# Mutations in an antibody Fv against a deazaflavin-dependent nitroreductase

The binder covered a helical stretch of an Actinomycetes deazaflavin-dependent nitroreductase, along with the neighboring strands and the N-terminus of the modelled chain. This surface mixed small and aromatic residues with a few charged ones.

Target sequence: MAYLRIDGKLIVIGSFAGADVNPAWVHNLRANPAAHVEIGTESFDVIARELPPAERDAAFPKITAAAPGFGDYQAKTTRVIPLFELQPTN

Starting Fv: VH: EVQLVESGGGLVQPDGSLRLSCAVSGYTFSPSYWNNWIRQAPGKGLEWVASVRVGDPPVYNPSVKGRITISRDDSKNTFYLQMNSLRAEDTAVYYCARTIWRDLSYSMDVWGQGTLVTVSS VL: DIQLTQSPSSLSASVGDRVTITCRASQSLDFFGSDDLNWYQQKPGKAPKLLIYAADRLQSGVPSRFSGSGSGTDFTLTISSLQPEDFATYYCQQSFLFPWTFGQGTKVEIK

A model of the two together, with the target as the first chain:
Amino acid sequence: MAYLRIDGKLIVIGSFAGADVNPAWVHNLRANPAAHVEIGTESFDVIARELPPAERDAAFPKITAAAPGFGDYQAKTTRVIPLFELQPTN
Amino acid sequence: EVQLVESGGGLVQPDGSLRLSCAVSGYTFSPSYWNNWIRQAPGKGLEWVASVRVGDPPVYNPSVKGRITISRDDSKNTFYLQMNSLRAEDTAVYYCARTIWRDLSYSMDVWGQGTLVTVSS
Amino acid sequence: DIQLTQSPSSLSASVGDRVTITCRASQSLDFFGSDDLNWYQQKPGKAPKLLIYAADRLQSGVPSRFSGSGSGTDFTLTISSLQPEDFATYYCQQSFLFPWTFGQGTKVEIK
């Protein structure tokens, strides 16, 4: 699972979840954005918000600055990799 | 053959400055390669210091923020580490290394021999 | 920042022994199905040398007795039959997020 903290927001890169390449969770998250997530030793409930194109484009330089492999991977694929913000539910 | 050769190390006084050079051969600077400085204090482990790549701003370890600048000169096929306000904890062997992207990962596949920087007490 | 913790810090073993070194990351290093974790060997007075990249891929020219395994946060370097020339310090290193970080190292001594 590829995730980052950008400006205090938890961003998940929407092509790969967990250890295996599995795009199915992107479709599931779009259909039902409420999820229970585990990151490291922590777990919490979230609402996933897919970033609109303008927000995705604005976030992209920050993501590639922290994780340069994301930029290199995106350059090698024609698919626009979706990004989700995980918003904790209190 | 890809080679990286460090130079410019030596003895320097506290609060002094020093510029290290890494001359590269067998490749040219491009977006395909990060060029890095890694240091190792005597008897200690490895610490990443800074990286530079064509098309990106330089990136620094927070531990050296504000005192160190990485840069490159494409015409000389050489990249540099400018170190200012040096302290005893900056005493280390400084290596330059190339990072390549393959199999969805970065790795430092070629290293220089290292150059010793000693900040006298 | 991603912390890498190696275990053990040092070990002593005989020629021919199987040696296992572990590296634990403070967060997952999984990157689109590949783990951005590398292993380096450093002999005294020499620069580090890449052994394993992407957690389990053997670098060209490295003997096949070296292997890497693991995923996510837990990784292992194995030397299947320790040789006298394997006396060195071994480091894991992550390239998933800046700042790039190394483990503290594992010193291997031959009895």
């Amino acid at each position: 699972m590829a995730y980052l903290r950008i400006d205090g927001k938890l961003i998940v890169i929407g092509s790969f979840a967990g250890a295996d390449v599995n795009p199915a969770w992107v479709h599931n998250l779009r259909a039902n954005p409420a999820a229970h997530v585990e990151i490291g030793t922590e777990s919490f409930d979230v609402i996933a918000r897919e970033l609109p194109p303008a927000e995705r484009d604005a976030a992209f330089p920050k993501i590639t600055a922290a994780a340069p492999g994301f930029g290199d991977y995106q350059a090698k694929t024609t698919r626009v990799i979706p990004l989700f913000e995980l918003q904790p539910t209190n | 053959e890809v080679q990286l050769v460090e130079s410019g190390g030596g003895l320097v006084q506290p609060d002094g400055s020093l510029r290290l050079s890494c001359a590269v051969s067998g490749y040219t600077f491009s977006p395909s390669y990060w060029n890095n400085w890694i240091r190792q204090a005597p008897g200690k482990g490895l610490e990443w210091v800074a990286s530079v790549r064509v098309g990106d701003p330089p990136v620094y370890n927070p531990s050296v923020k504000g005192r160190i600048t990485i840069s490159r000169d494409d015409s000389k096929n050489t990249f540099y580490l400018q170190m200012n306000s040096l302290r005893a904890e900056d005493t280390a062997v400084y290596y330059c290394a190339r990072t390549i992207w393959r199999d969805l990962s970065y790795s430092m596949d070629v290293w220089g021999q290292g150059t010793l920087v000693t900040v006298s007490s | 920042d991603i912390q890498l913790t190696q275990s053990p810090s040092s070990l002593s073993a005989s020629v021919g022994d199987r040696v296992t070194i572990t590296c634990r990351a403070s967060q997952s290093l999984d990157f689109f199905g590949s783990d951005d974790l590398n292993w380096y060997q450093q002999k005294p007075g020499k620069a580090p040398k890449l052994l394993i990249y992407a957690a389990d891929r053997l670098q060209s020219g490295v003997p096949s007795r070296f292997s890497g395994s693991g995923s996510g946060t837990d990784f292992t370097l194995t030397i299947s039959s320790l040789q006298p020339e394997d006396f060195a310090t071994y480091y894991c290193q992550q390239s998933f997020l800046f700042p790039w970080t190394f483990g503290q190292g594992t010193k291997v001594e031959i009895k």

All structures and binding outcomes here were computed, with predicted interface quality standing in for affinity, and none was tested experimentally. Numbering runs sequentially along each chain, and binder residues are labelled heavy or light. Each trial was compared with the parent sequence, the best design up to that point.

## Trial 1: light Phe32Leu/Leu97Asn

Light Phe32 in CDR-L1 lay against target Ile13, Ser15, Phe70 and Tyr73, while light Leu97 in CDR-L3 met target Leu4, Ala66 and Ala67. Predicted affinity fell sharply. No reliable pose emerged, but shrinking one hydrophobic side chain and making another polar probably cost nonpolar packing.

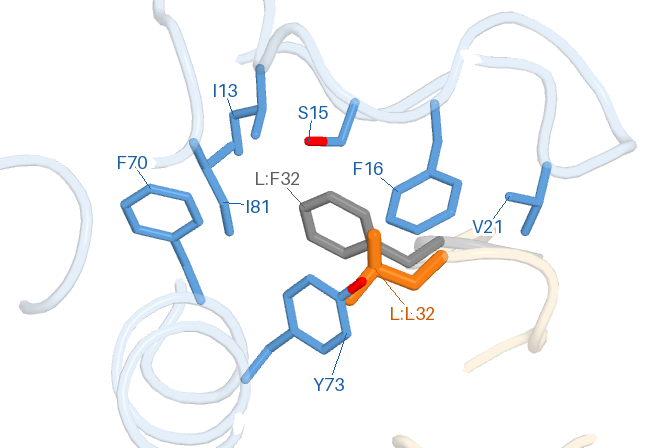
Light Phe32Leu overlaid on the parent pose, with the old side chain gray, the new one orange and target residues, including Ile13, Phe70 and Tyr73, blue. Here and below, any dashes link polar atoms that lie close in one sampled model; some don't hold up in repeat predictions, and the text doesn't count them.

## Trial 2: light Phe32Leu/Phe96Pro

The same leucine was paired with proline in place of light Phe96, which touched target Ala2. The calculation disfavored the pair and left its placement uncertain. Losing aromatic surface or straining CDR-L3 could have been responsible.

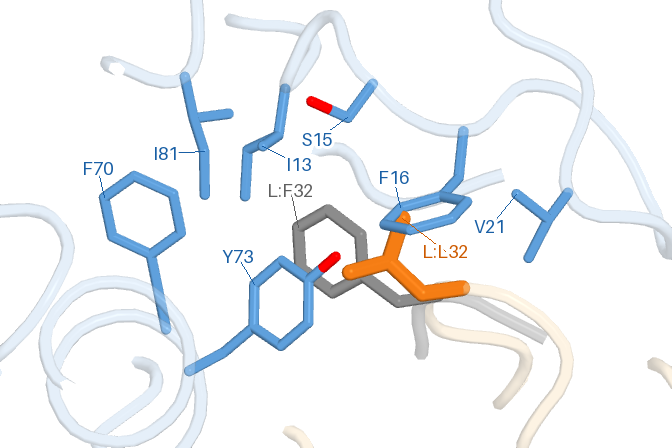
Light Phe32Leu on the parent pose, near target Ile13, Ser15 and Phe70.

## Trial 3: light Asp36Ser/Leu97Met

Light Asp36 had no stable contact with the target, whereas light Leu97 occupied the patch around target Leu4. Predicted affinity decreased greatly. The model could not place the variant reliably; methionine may have fitted poorly, or the aspartate may have supported CDR-L1.

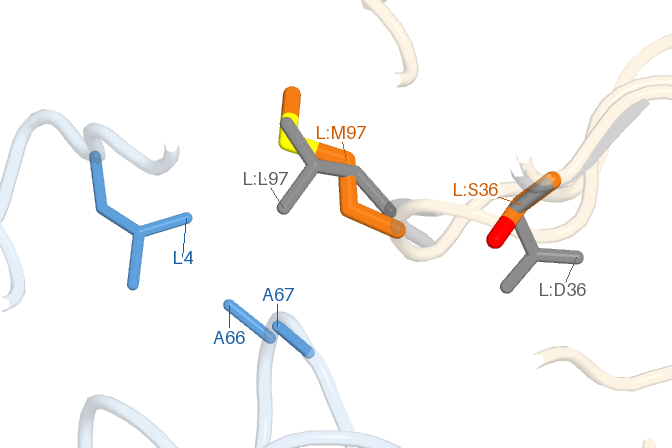
Light Asp36Ser/Leu97Met on the parent pose, with target Leu4, Ala66 and Ala67.

## Trial 4: light Gly33Arg/Phe98Tyr

Light Gly33 made no lasting contact. Light Phe98 rested on target Pro68 and shared a backbone hydrogen bond with target Ala66. The variant was strongly disfavored by the calculation. Its binding mode was unresolved, though arginine might have restricted the loop, or the added hydroxyl might have lacked a partner.

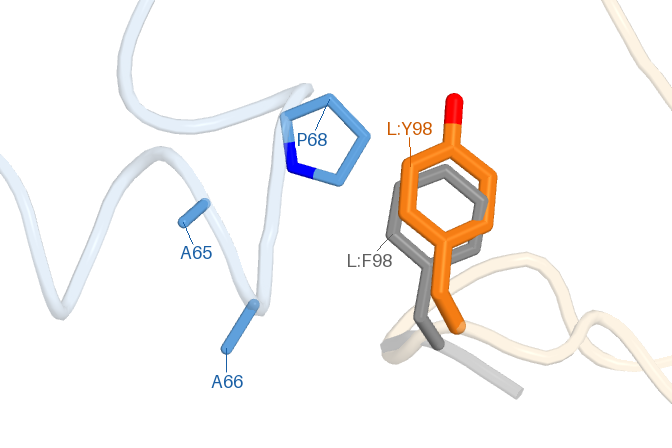
Light Phe98Tyr beside target Ala65, Ala66 and Pro68.

## Trial 5: heavy Tyr106Phe/light Phe32Met

Heavy Tyr106 in CDR-H3 covered target Pro68 and Gly69 and hydrogen-bonded to target Asp72; light Phe32 adjoined target Phe70 and Tyr73. Predicted affinity fell steeply, and no dependable structure resulted. The missing tyrosine hydroxyl and the lost light-chain ring were both plausible causes.

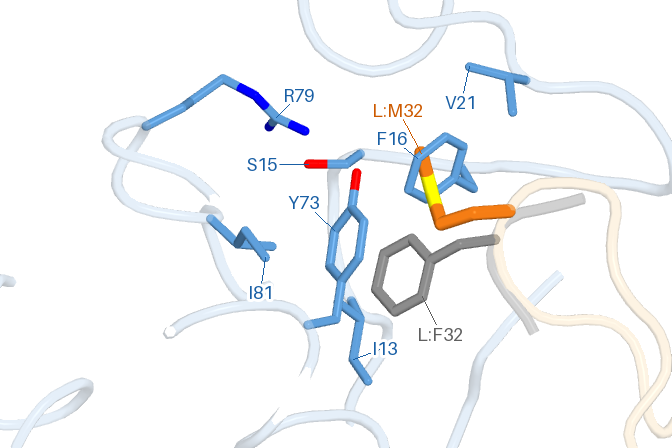
Light Phe32Met on the parent pose, near target Ile13, Phe16 and Tyr73.

## Trial 6: heavy Leu104Pro/light Phe32Tyr

Heavy Leu104 in CDR-H3 and light Phe32 both touched target Tyr73. With these mutations, predicted affinity decreased. The new contacts were uncertain: proline may have distorted CDR-H3, or tyrosine may have fitted poorly in CDR-L1 as it then stood.

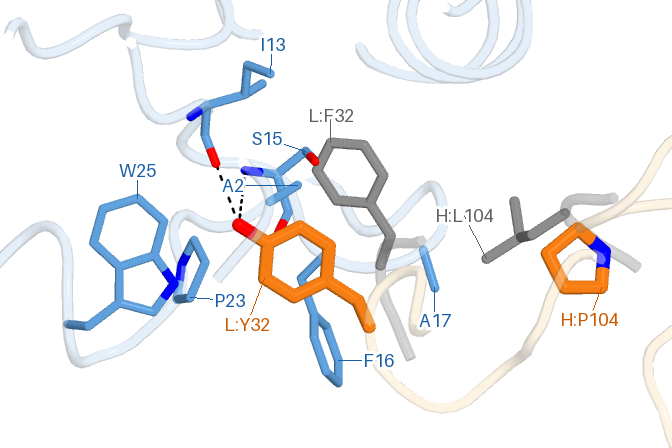
Heavy Leu104Pro/light Phe32Tyr with target Ile13, Ser15, Phe16 and Trp25.

## Trial 7: light Phe31Trp/Leu97Met

Light Phe31 sat against target Gly69, Phe70 and Tyr73, and light Leu97 against target Leu4, Ala66 and Ala67. The calculation disfavored this combination. Without a trustworthy pose, crowding by tryptophan and a poor methionine fit remained conjectures.

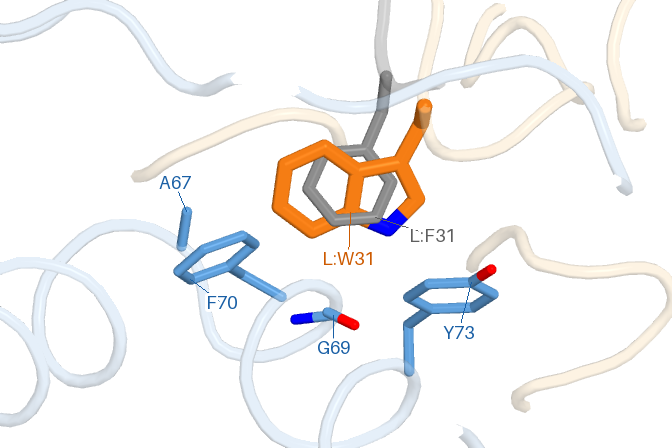
Light Phe31Trp beside target Gly69, Phe70 and Tyr73.

## Trial 8: heavy Tyr106Pro/light Leu97Ile

Proline replaced heavy Tyr106, a partner of target Asp72, and isoleucine replaced light Leu97 beside target Leu4. A large fall in predicted affinity followed. The complex was poorly defined, but removing both ring and hydroxyl probably hurt, and isoleucine's different branching may have contributed.

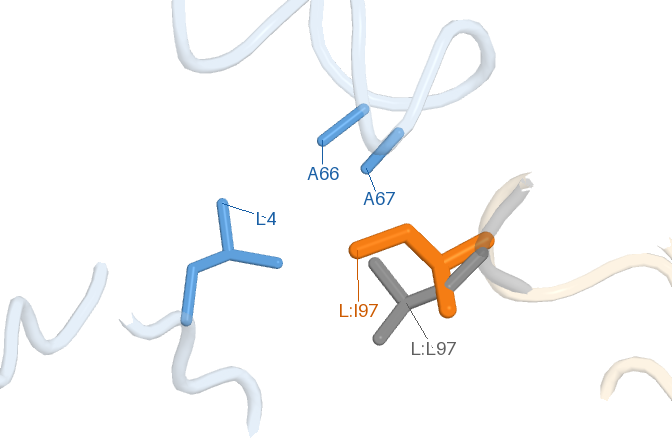
Light Leu97Ile on the parent pose, near target Leu4, Ala66 and Ala67.

## Trial 9: heavy Tyr106Arg/light Asp30Thr

Heavy Tyr106 hydrogen-bonded to target Asp72, and light Asp30 to the backbone of target Met1. Predicted affinity fell, so the starting Fv remained the parent sequence. No convincing pose was found. Arginine could in principle pair with the target aspartate, but perhaps did not make up for the lost ring or light-chain carboxylate.

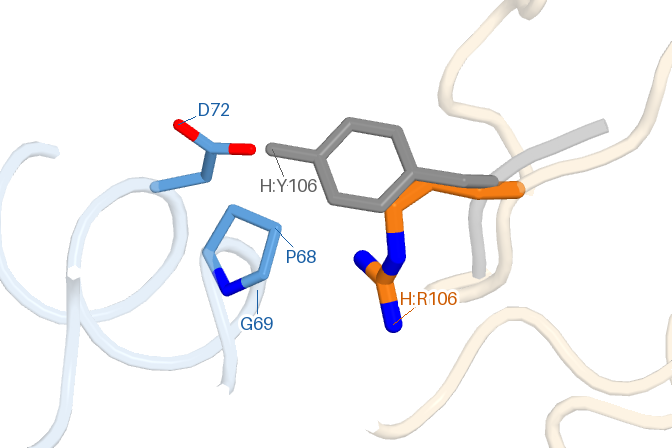
Heavy Tyr106Arg with target Pro68, Gly69 and Asp72.

## Trial 10: light Phe31Pro/Phe32Tyr

Both phenylalanines touched target Phe70 and Tyr73, with light Phe31 also meeting target Gly69 and light Phe32 reaching target Ile13 and Ser15. Predicted affinity rose sharply, and this variant became the parent sequence.

Light Tyr32 took over its neighbor's place against target Gly69, Phe70 and Tyr73, adding a hydrogen bond to the backbone of target Phe70. Light Pro31 only grazed target Ala2, Ile13 and Ser15. Elsewhere, heavy Trp101 gained contact with target Tyr73, and light Phe96 with target Ala67. Proline may have reshaped the loop to present the tyrosine, which would fit the different result in trial 6, although neither mutation was tested alone.

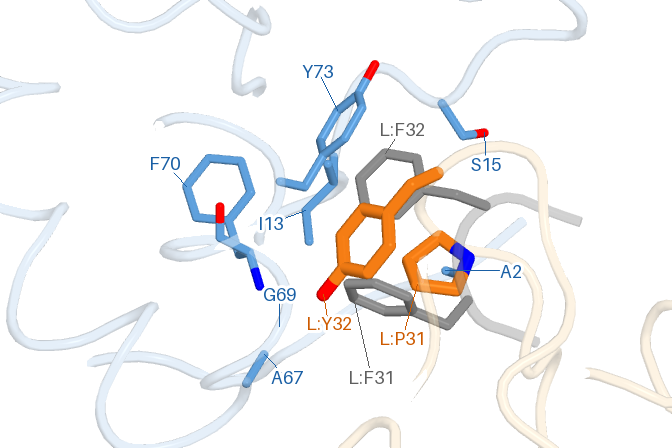
Light Phe31Pro/Phe32Tyr with target Ala2, Gly69, Phe70 and Tyr73.

## Trial 11: heavy Trp34Tyr/light Tyr32Trp

Heavy Trp34 in CDR-H1 leaned on target Pro68, and light Tyr32 hydrogen-bonded to target Phe70. The calculation strongly disfavored the exchange.

Heavy Tyr34 still met target Pro68. Light Trp32 kept packing against target Gly69 and Phe70 and formed a backbone hydrogen bond with target Ala17, but lacked the bond to target Phe70. Both it and heavy Trp101 lost touch with target Tyr73, suggesting that the larger ring disturbed this cluster.

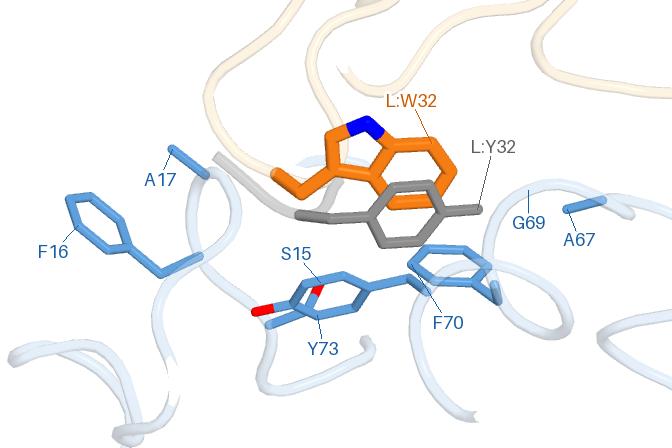
Light Tyr32Trp near target Ala17, Gly69, Phe70 and Tyr73.

## Trial 12: light Gln27Ile/Tyr32Trp

Light Gln27 lay against target Tyr3 and hydrogen-bonded to its backbone, while light Tyr32 engaged the target helix. Predicted affinity decreased steeply, with no reliable placement. Isoleucine offered no side-chain hydrogen bonding, and the repeated loss with tryptophan hinted that the tyrosine mattered.

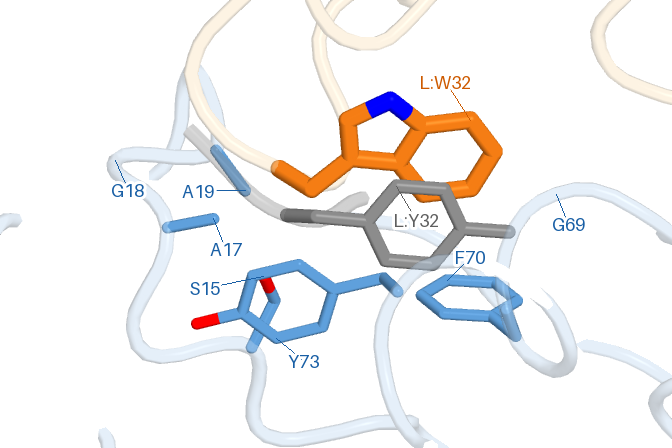
Light Tyr32Trp among target Ala17, Gly18, Phe70 and Tyr73.

## Trial 13: heavy Leu104Asn/light Ser28Glu

Heavy Leu104 touched target Tyr73, and light Ser28 touched target Met1. Predicted affinity increased, and both mutations were carried into the parent sequence.

Each new residue kept the old contact and added a hydrogen bond: heavy Asn104 to target Lys76, and light Glu28 to the backbone of target Met1. Light Tyr32 also showed a backbone hydrogen bond with target Ala17. Adding polar partners without sacrificing packing probably helped, though the two contributions could not be separated.

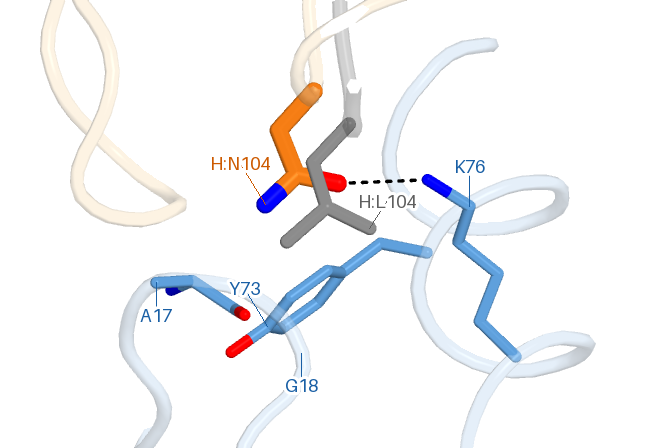
Heavy Leu104Asn beside target Tyr73 and Lys76.

## Trial 14: light Asp30Ser/Tyr32Arg

Light Asp30 by now only brushed target Ala2, whereas light Tyr32 bridged target Ala17 and the helix. The pair was heavily disfavored by the calculation.

Light Ser30 had no persistent contact, and light Arg32 merely skimmed target Phe16, Ala17 and Tyr73. Light Phe96 reached target Phe70, but light Gln27 lost its hydrogen bond to target Tyr3, and light Glu28 left target Met1. Removing the aromatic anchor may have loosened the whole loop.

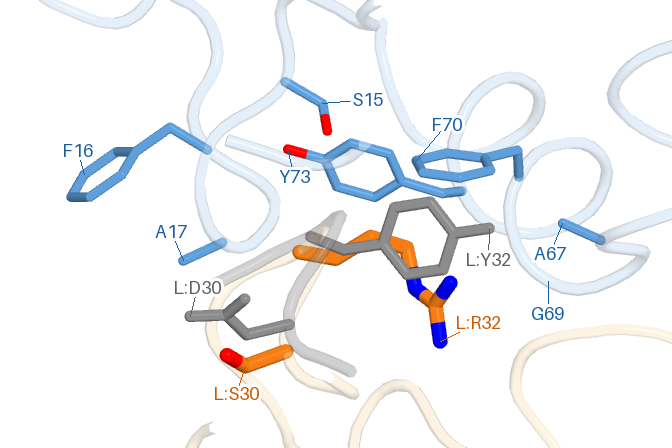
Light Asp30Ser/Tyr32Arg with target Phe16, Ala17, Phe70 and Tyr73.

## Trial 15: heavy Asn104Met/light Leu97Ile

Heavy Asn104 contacted target Tyr73 and Lys76, and light Leu97 met target Leu4 and Ala67. Predicted affinity fell, leaving the parent sequence unchanged.

Heavy Met104 touched target Gly18 and Tyr73 without the bond to target Lys76, and light Ile97 retained only target Leu4. Light Pro31 and light Phe96 gained target Phe70, but light Pro31 lost target Ala2, and heavy Trp101 lost target Tyr73. The new packing apparently did not offset these losses.

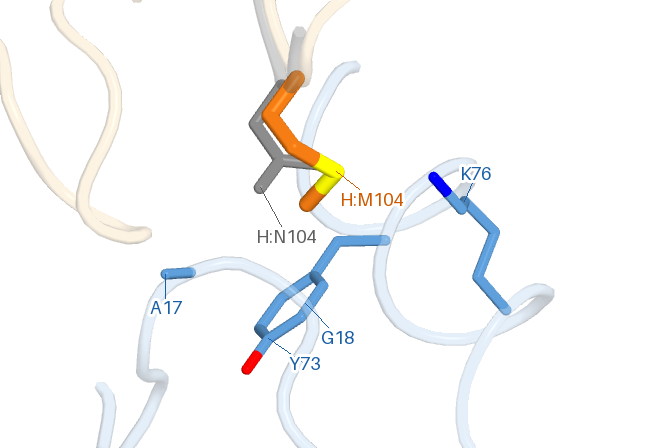
Heavy Asn104Met near target Gly18, Tyr73 and Lys76.

## Heavy Leu104Asn/light Ser28Glu/Phe31Pro/Phe32Tyr

The best design overall came from trial 13. Its predicted affinity was far above that of the starting Fv, although confidence in the modelled interface was only moderate.

Final Fv: VH: EVQLVESGGGLVQPDGSLRLSCAVSGYTFSPSYWNNWIRQAPGKGLEWVASVRVGDPPVYNPSVKGRITISRDDSKNTFYLQMNSLRAEDTAVYYCARTIWRDNSYSMDVWGQGTLVTVSS VL: DIQLTQSPSSLSASVGDRVTITCRASQELDPYGSDDLNWYQQKPGKAPKLLIYAADRLQSGVPSRFSGSGSGTDFTLTISSLQPEDFATYYCQQSFLFPWTFGQGTKVEIK

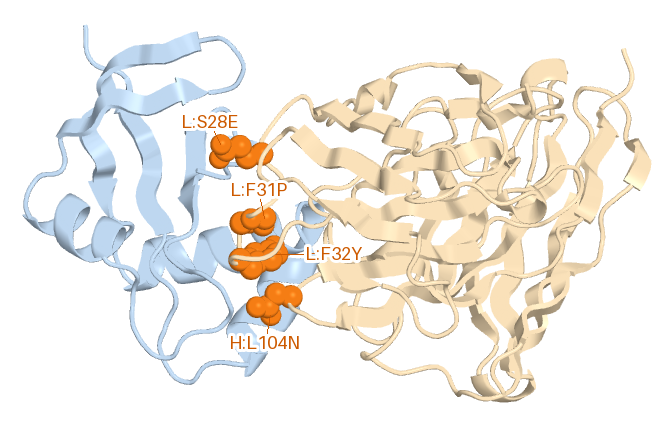
The whole final complex, with the target pale blue, the binder pale orange and side chains that differ from the start as orange spheres.

## What the predictions favored

The predictions favored aromatic cover of the target helix from Pro68 to Tyr73. Heavy Trp34, heavy Tyr106 and light Phe98 surrounded target Pro68, while heavy Trp101 and light Tyr32 covered target Gly69 and Tyr73. Light Tyr32, preceded by proline, combined this packing with hydrogen bonds to the target backbone. Light Phe96 and light Leu97 supplied nonpolar contact around target Ala2, Leu4 and Ala67.

Polar side chains were favored where they had partners. Heavy Arg53 formed a salt bridge with target Asp72, to which heavy Tyr106 also hydrogen-bonded. Heavy Asn104 met target Lys76, and light Gln27 and light Glu28 held the target's N-terminal backbone.

The calculations argued against replacing heavy Tyr106 or light Leu97, and against leucine, methionine, tryptophan or arginine at light position 32. Because every trial changed two residues, these single-position preferences remained inferences.